Biochemist: The target is the 3-phenylpropionate/cinnamic acid dioxygenase ferredoxin subunit from Betaproteobacteria: MALHKVCKVGDVPEGGCFRAEVDGMPALAVFHVDQGYFVMNDTCSHGEASLSEGEIEDGQVECPWHNARFCIKTGEALTFPAVEPQKVYRIKLVDDDIMVEE

The starting antibody Fv, numbered sequentially along each chain, is: VH: QVQLQESGPGLVKPSETLSLTCTVSGFSGNDDWDHWVRQAPGKGLEWLGVIYNPFQEYYNTPFTSRLTISVDTSKNQFSLKLSSVTAADTAVYYCARNNPIEGEHWGQGTLVTVSS VL: EIVLTQSPDFQSVTPKEKVTITCRASQSVSNKLHWYQQKPDQSPKLLIKHVSTLESGIPSRFSGSGSGTDFTLTINSLEAEDAATYYCQQSTGARNTFGQGTKLEIK

Structure prediction before any mutation:
Amino acid sequence: MALHKVCKVGDVPEGGCFRAEVDGMPALAVFHVDQGYFVMNDTCSHGEASLSEGEIEDGQVECPWHNARFCIKTGEALTFPAVEPQKVYRIKLVDDDIMVEE
Amino acid sequence: QVQLQESGPGLVKPSETLSLTCTVSGFSGNDDWDHWVRQAPGKGLEWLGVIYNPFQEYYNTPFTSRLTISVDTSKNQFSLKLSSVTAADTAVYYCARNNPIEGEHWGQGTLVTVSS
Amino acid sequence: EIVLTQSPDFQSVTPKEKVTITCRASQSVSNKLHWYQQKPDQSPKLLIKHVSTLESGIPSRFSGSGSGTDFTLTINSLEAEDAATYYCQQSTGARNTFGQGTKLEIK
Repeated sequence: MALHKVCKVGDVPEGGCFRAEVDGMPALAVFHVDQGYFVMNDTCSHGEASLSEGEIEDGQVECPWHNARFCIKTGEALTFPAVEPQKVYRIKLVDDDIMVEE
Repeated sequence: QVQLQESGPGLVKPSETLSLTCTVSGFSGNDDWDHWVRQAPGKGLEWLGVIYNPFQEYYNTPFTSRLTISVDTSKNQFSLKLSSVTAADTAVYYCARNNPIEGEHWGQGTLVTVSS
Repeated sequence: EIVLTQSPDFQSVTPKEKVTITCRASQSVSNKLHWYQQKPDQSPKLLIKHVSTLESGIPSRFSGSGSGTDFTLTINSLEAEDAATYYCQQSTGARNTFGQGTKLEIK
């Protein structure tokens, strides 16, 4: 299990998202919602849109192109046209660094 | 109704690993935030860490090298392991579960004494 | 680390009086500030979540207010059963902290 540094907790606004570029991984969307931080692939599974640019509401992120919604905590596809879940990552905090497990 | 119960040895020798299990009975669903908190005799509450299985775990900064929290979903249990203990780790240890639907529930606490 | 400082550390109060306990955070905790009650030899009990929302089953004489870094727990018309230690707790930024506690006694 390899740990990759994604960003610092301070990079992610509360109630918001930070797009992270990590060598050897797809671009990641890092959310700070509710009780914690949540990381998923930034590219929407439905299309090529960036989820970090989407609206966040009620623990969901809306893809900016077609209003597909995903659960931020689980990556579950919640509304058509999304049918595939987003890949979500297990995270750990090392000091103030958000780390993901691949 | 939801109930939590801590279990494990009440006495642990210095330099060994403190190991506790919290057993949850009653409703168990998704979206559980499982915490460990301790309280040294005569002192205040100290938050140790939380696990939101399987996605994330957070530990209080002084404990990041010594503390592990884990979940056994098949037994509806979560556990604490604290390595390299000293007398300063003597405390009552509480488990707690926070769930957006079921609310927050605490175990009764278990005293763990670190002594030769 | 976010430090929560409570005032007072200890207060002896008469039944039926209004009690105010303060909690100051070393940096903003938004609305992620909660209040707990702990009676001797018992586990902590959540009273108020998110500054001002009473937990189910908590008497309406308890209330919370504040924002940002300064928060207040108020007990309106104190009852004997309210003798306990009270803690504020923050849950912003993934890691939690508790205040040092405020002990209330009835006298």

Every structure and binding effect here is a computed estimate, presumably reasonable but not measured.

What does heavy Gln56Met, in CDR-H2, do?

Structural biologist: Predicted affinity rises sharply. The glutamine hydrogen-bonds to the backbone of target Tyr37 and rests against Phe38 and Ile91, whereas methionine lies against target Gly36, Ile91 and Leu93. This largely nonpolar strand surface probably suits a flexible, greasy side chain better than an amide. Nearby, heavy Tyr58 loses contacts, but heavy Trp33 gains a hydrogen bond to target Asp34, and heavy Glu57 pairs backbones with target Ile91. This mutant becomes the parent.

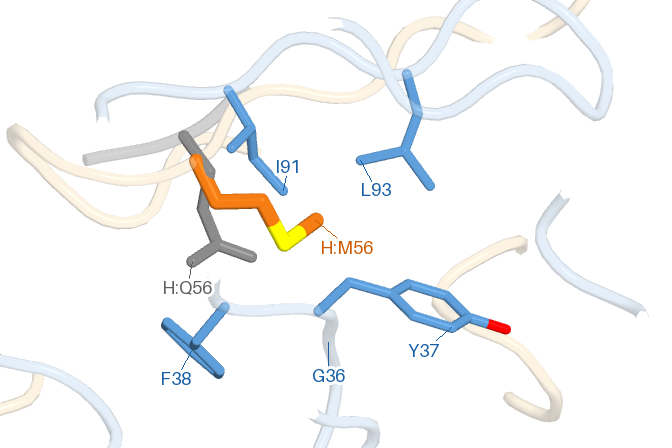
Heavy Gln56Met, with the old side chain gray, the new one orange, and target Gly36, Tyr37, Phe38, Ile91 and Leu93 blue. In every panel, a dashed line is a polar contact in that particular model; the text goes by what most predictions agree on, which may be fewer bonds.

Biochemist: What about heavy Trp33Gln, in CDR-H1?

Structural biologist: Predicted affinity falls steeply. The indole spreads over target Asp34, Gln35, Gly36 and Phe38 and hydrogen-bonds to Asp34. Glutamine offers only a hydrogen bond to the backbone of target Gln35, apparently a poor substitute for that broad surface.

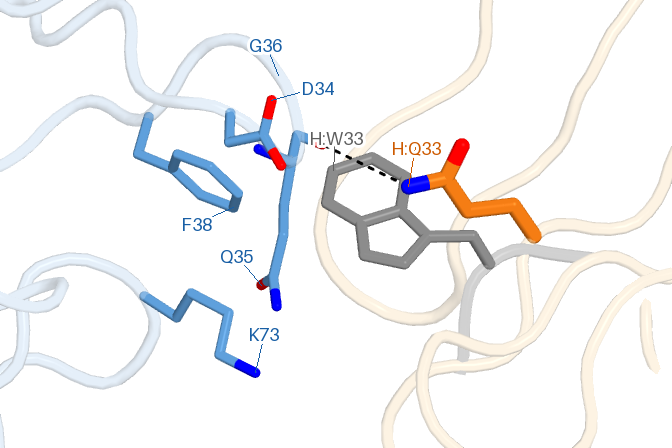
Heavy Trp33Gln beside target Asp34, Gln35, Gly36 and Phe38.

Biochemist: And heavy Tyr52Asn/light Arg95Pro?

Structural biologist: There is a large fall in predicted affinity. Heavy Tyr52 leans on target Phe38 and Lys73, while asparagine just hydrogen-bonds to that lysine. In CDR-L3, proline gives up the arginine's salt bridge to target Asp96 and its hydrogen bond to the Asp95 backbone. Either mutation, or both, could be responsible.

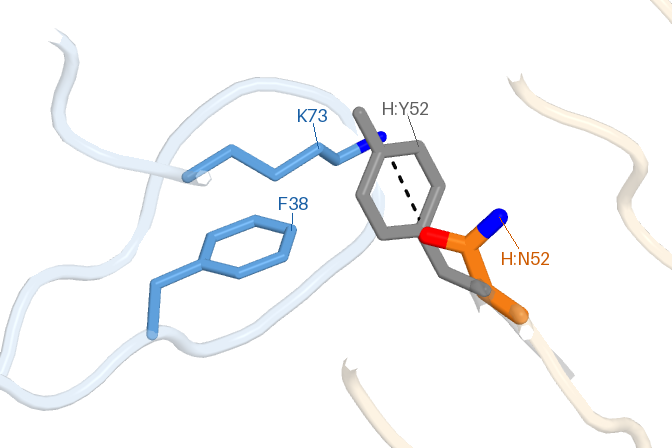
Heavy Tyr52Asn with target Phe38 and Lys73.

Biochemist: How does heavy Tyr58Ala/light Lys32Pro fare?

Structural biologist: Predicted affinity is about level, so the parent stays. Alanine still touches target Leu93 but lacks the tyrosine's bond to the Asp95 backbone. Proline, in CDR-L1, loses the lysine's salt bridge to target Glu14 and its bond to the Asp34 backbone. These contacts may be dispensable, or offset by new ones, such as a backbone hydrogen bond between light Ala94 and target Gln35.

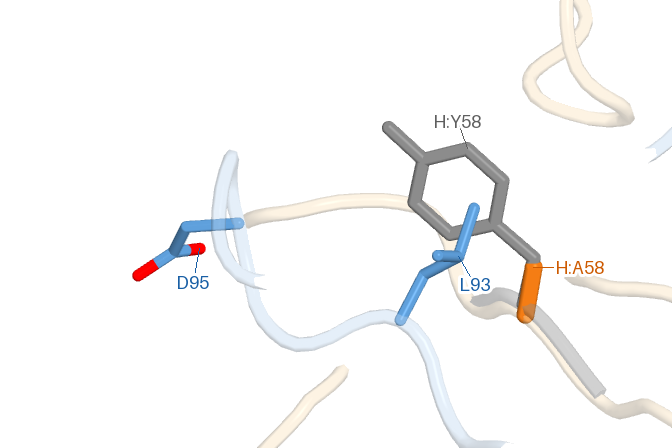
Heavy Tyr58Ala near target Leu93 and Asp95.

Biochemist: What happens with heavy Trp33Leu?

Structural biologist: Predicted affinity drops a long way. The complex cannot be placed reliably, so leucine's contacts are unknown. It is smaller than tryptophan and cannot hydrogen-bond to target Asp34 through its side chain, which suggests that hydrophobicity alone is insufficient here.

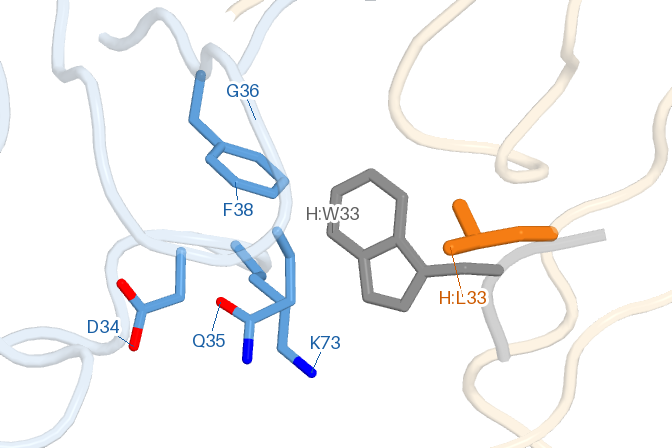
Heavy Trp33Leu with target Asp34, Gln35, Gly36 and Phe38.

Biochemist: And heavy Trp33Gln/Met56Ile?

Structural biologist: Again predicted affinity falls heavily, with no trustworthy binding geometry. Heavy Trp33Gln is damaging enough alone to account for that, so we learn little about how isoleucine suits the methionine's place against target Gly36, Ile91 and Leu93.

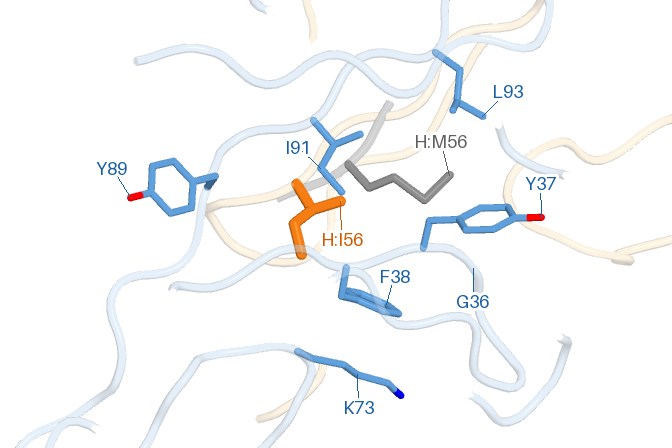
Heavy Met56Ile among target Gly36, Tyr37, Phe38, Ile91 and Leu93.

Biochemist: What does heavy Tyr59Asp do?

Structural biologist: It lowers predicted affinity greatly. This CDR-H2 tyrosine lies against target Lys92, whereas aspartate makes no lasting contact, and heavy Glu57 also stops packing there. An acid might seem a natural partner for lysine, but this one seems to favor a ring along its hydrocarbon stem.

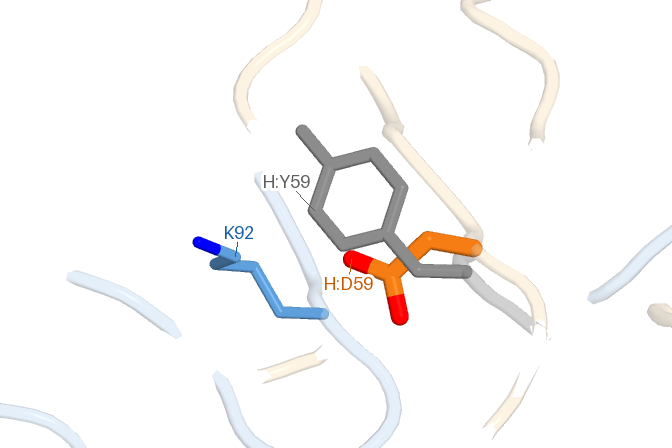
Heavy Tyr59Asp beside target Lys92.

Biochemist: How about heavy Phe55Ile/Asn98Val?

Structural biologist: Predicted affinity falls. Isoleucine keeps the contact with target Phe38 and the backbone bond to Ile91, but lacks the phenylalanine's reach to Lys73, Thr74 and Val88. In CDR-H3, valine only grazes target Gln35, to which the asparagine hydrogen-bonds. This mutant cannot separate the two effects.

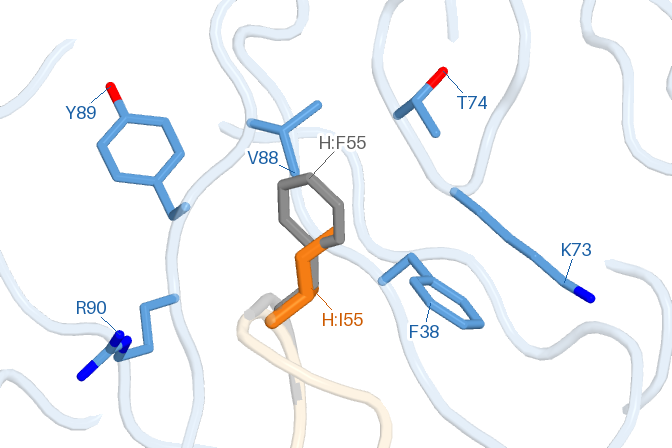
Heavy Phe55Ile with target Phe38, Lys73, Thr74 and Val88.

Biochemist: And heavy Tyr58Lys?

Structural biologist: Predicted affinity rises, making this the new parent. Lysine preserves the packing against target Leu93 and hydrogen-bonds to the backbone of Gln35 instead of Asp95. Its long stem and amine tip plausibly serve both purposes. Heavy Met56 also gains contact with target Tyr37 and Phe38, and light Ala94 shifts from target Tyr37 to Val9, although heavy Asn98 loses its bond to target Gln35.

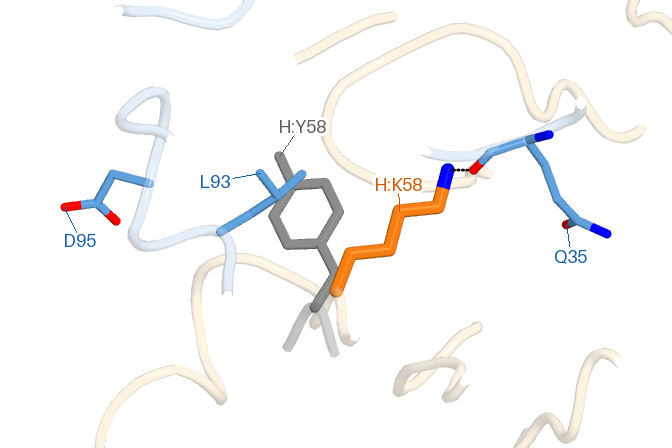
Heavy Tyr58Lys with target Gln35, Leu93 and Asp95.

Biochemist: What comes of heavy Pro54Asp, in the same loop?

Structural biologist: Predicted affinity hardly moves, and the parent is kept. Aspartate retains the backbone hydrogen bond to target Arg90 and adds a salt bridge to it. However, heavy Phe55 moves from target Thr74 and Val88 onto Arg90, and heavy Met56 leaves target Tyr37, perhaps cancelling the benefit.

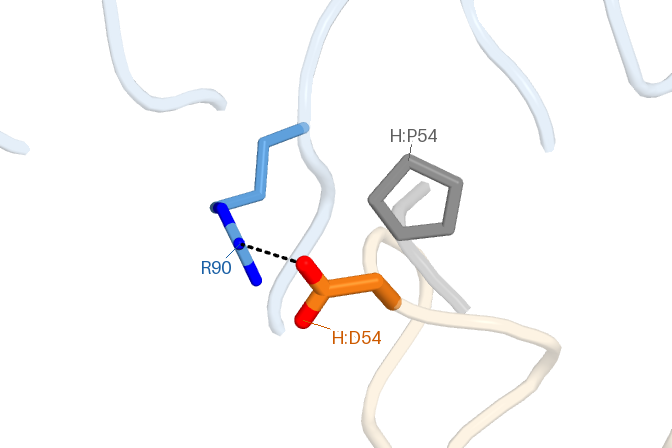
Heavy Pro54Asp beside target Arg90.

Biochemist: What about heavy Phe55Ile/Glu57Asp?

Structural biologist: That pair reduces predicted affinity. Isoleucine again loses target Thr74 and Val88. Aspartate forms a salt bridge with target Arg90, but the glutamate's backbone bonds to Ile91 and Leu93 disappear, as does the packing of heavy Tyr59 on target Lys92. A looser hold on this strand may be the cost.

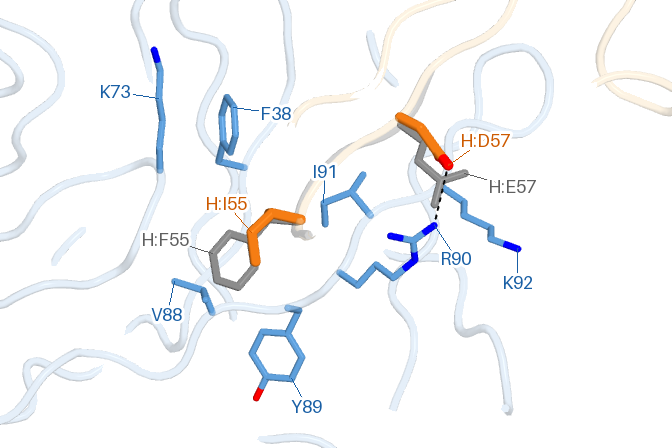
Heavy Phe55Ile/Glu57Asp with target Phe38, Val88, Arg90, Ile91 and Lys92.

Biochemist: And heavy Pro54Asp/Phe55Ile?

Structural biologist: Predicted affinity goes up, and both mutations join the parent. Aspartate adds its salt bridge to target Arg90, while isoleucine sheds target Thr74 and Val88 but keeps Phe38 and the backbone bond to Ile91. Since the aspartate alone changes little, and isoleucine fares worse with other partners, the two appear to cooperate. Possibly a smaller neighbor lets the salt bridge form without disturbing the loop.

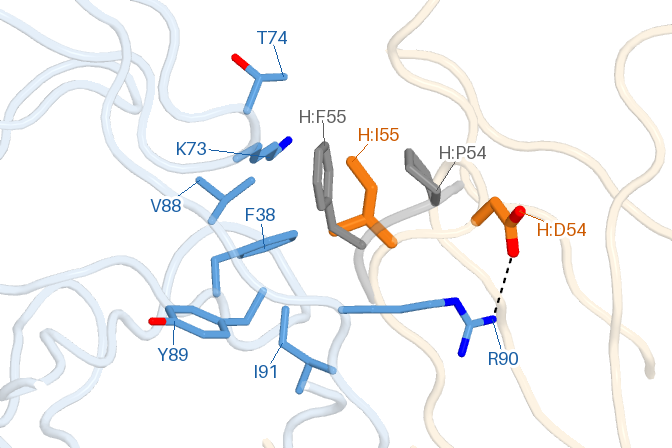
Heavy Pro54Asp/Phe55Ile with target Phe38, Thr74, Val88, Arg90 and Ile91.

Biochemist: What does light Gly93Tyr do in CDR-L3?

Structural biologist: Predicted affinity declines. Glycine only brushes target Gln35 and Tyr37, and tyrosine adds packing on His32. But hydrogen bonds vanish between light Thr92 and target Glu14, and between light Asn96 and target Gln35, which bonds to heavy His35 and Asn98 instead. The added bulk probably unsettles the loop.

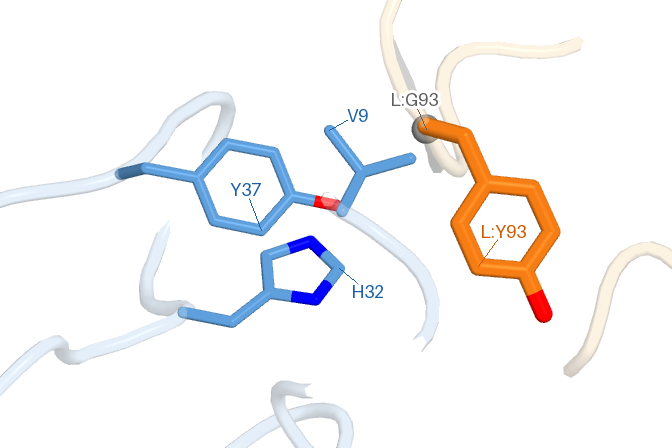
Light Gly93Tyr near target Val9, His32 and Tyr37.

Biochemist: How does heavy Met56Leu/light Gly93His compare?

Structural biologist: It falls far below the parent in predicted affinity. Leucine covers target Gly36, Phe38 and Ile91 as methionine does and adds Tyr37, to which histidine also hydrogen-bonds. Yet light Thr92 and Asn96 lose the same bonds as before, and light Ala94 leaves target Val9. That points to CDR-L3, without clearing the leucine.

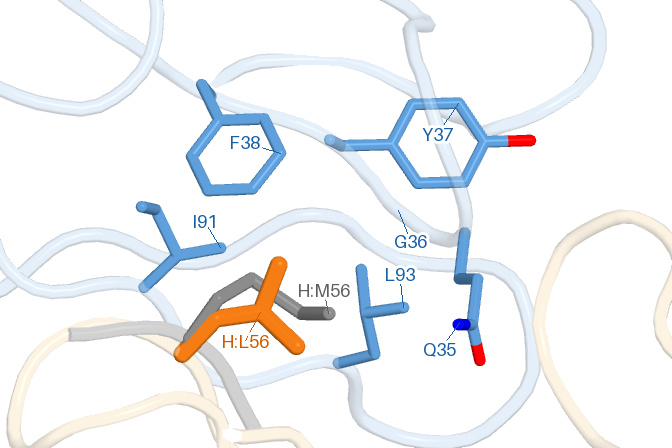
Heavy Met56Leu among target Gly36, Tyr37, Phe38 and Ile91.

Biochemist: And light Lys32His?

Structural biologist: Predicted affinity is essentially unchanged, so lysine stays. Its salt bridge to target Glu14 and packing on Asp34 give way to a histidine hydrogen bond to Glu14, and light Thr92 loses its own bond to that glutamate. A positive charge seems optional here.

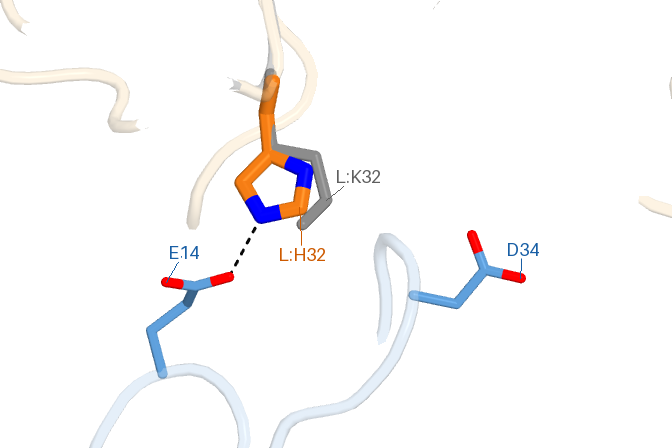
Light Lys32His with target Glu14 and Asp34.

Biochemist: What about heavy Asp31Pro/light Gly93Gln?

Structural biologist: The loss of predicted affinity is large. Proline removes the CDR-H1 salt bridge to target Lys73. Glutamine finds no stable partner, and light Thr92, Ala94 and Asn96 again lose contacts with target Glu14, Val9 and Gln35, respectively. Both mutations may contribute.

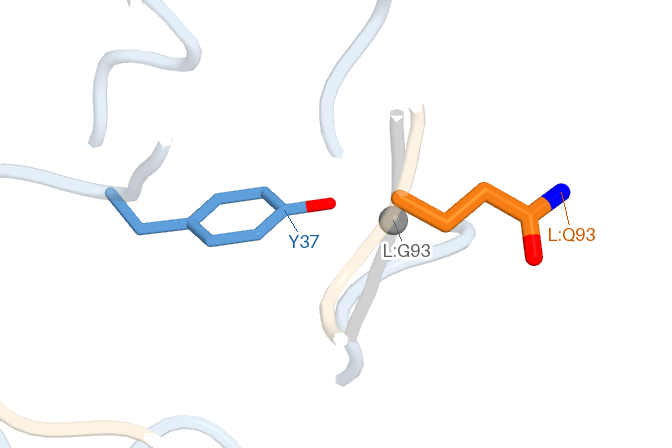
Light Gly93Gln near target Tyr37.

Biochemist: And heavy Gly29Ser/light Ala94Val?

Structural biologist: Predicted affinity falls, and the contacts do not really explain why. Neither residue at heavy position 29 engages the target steadily, and valine touches target Val9 just as alanine does. The bond from light Thr92 to target Glu14 goes, but light Lys32His loses that too without penalty.

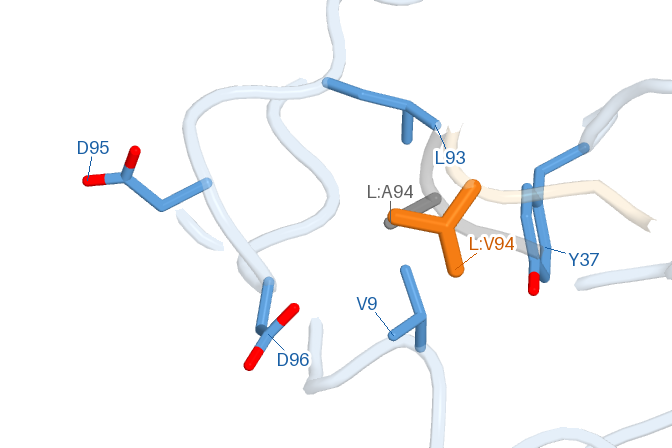
Light Ala94Val with target Val9, Tyr37 and Leu93.

Biochemist: What does light Ser91Asp do?

Structural biologist: Predicted affinity holds steady, and the parent stands. Both residues sit against target Gln35 from CDR-L3. Light Lys32 gains a bond to the backbone of target Asp34 while light Thr92 loses its bond to target Glu14, perhaps an even trade.

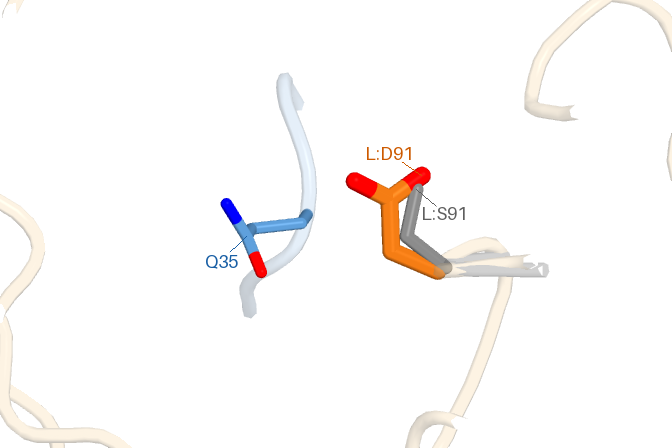
Light Ser91Asp beside target Gln35.

Biochemist: Which design is best overall?

Structural biologist: The one carrying heavy Pro54Asp/Phe55Ile/Gln56Met/Tyr58Lys, with a confidently modelled interface and predicted affinity far above the start: VH: QVQLQESGPGLVKPSETLSLTCTVSGFSGNDDWDHWVRQAPGKGLEWLGVIYNDIMEKYNTPFTSRLTISVDTSKNQFSLKLSSVTAADTAVYYCARNNPIEGEHWGQGTLVTVSS VL: EIVLTQSPDFQSVTPKEKVTITCRASQSVSNKLHWYQQKPDQSPKLLIKHVSTLESGIPSRFSGSGSGTDFTLTINSLEAEDAATYYCQQSTGARNTFGQGTKLEIK

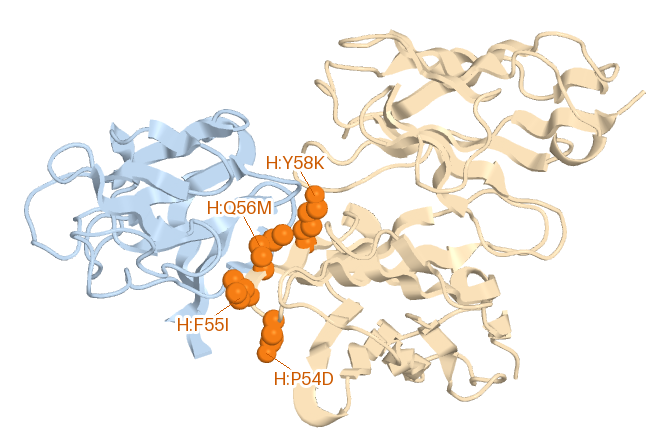
The whole final complex, with the target pale blue, the binder pale orange and side chains that differ from the start as orange spheres.

Biochemist: So what does this target want from a binder?

Structural biologist: The predictions favor a CDR-H2 that pairs its backbone with target Ile91 and Leu93 and covers the nonpolar surface around Phe38. On the heavy chain, that means flexible, hydrophobic Met56, Lys58 reaching the backbone of target Gln35, and Asp54 facing target Arg90 in combination with compact Ile55 next door. They strongly favor aromatic rings at heavy Trp33, over target Asp34 and its neighbors, and heavy Tyr59, along target Lys92. Heavy Asp31, Tyr52 and Glu57 also look worth keeping, though that evidence comes from double mutants.

On the light chain, positions 32 and 91 tolerate the substitutions tried, while glycine is preferred at 93, apparently to preserve the surrounding CDR-L3 contacts. The predictions argue against shrinking heavy Trp33, putting an acid at heavy position 59, or adding bulk at light position 93, even when that bulk makes a new contact.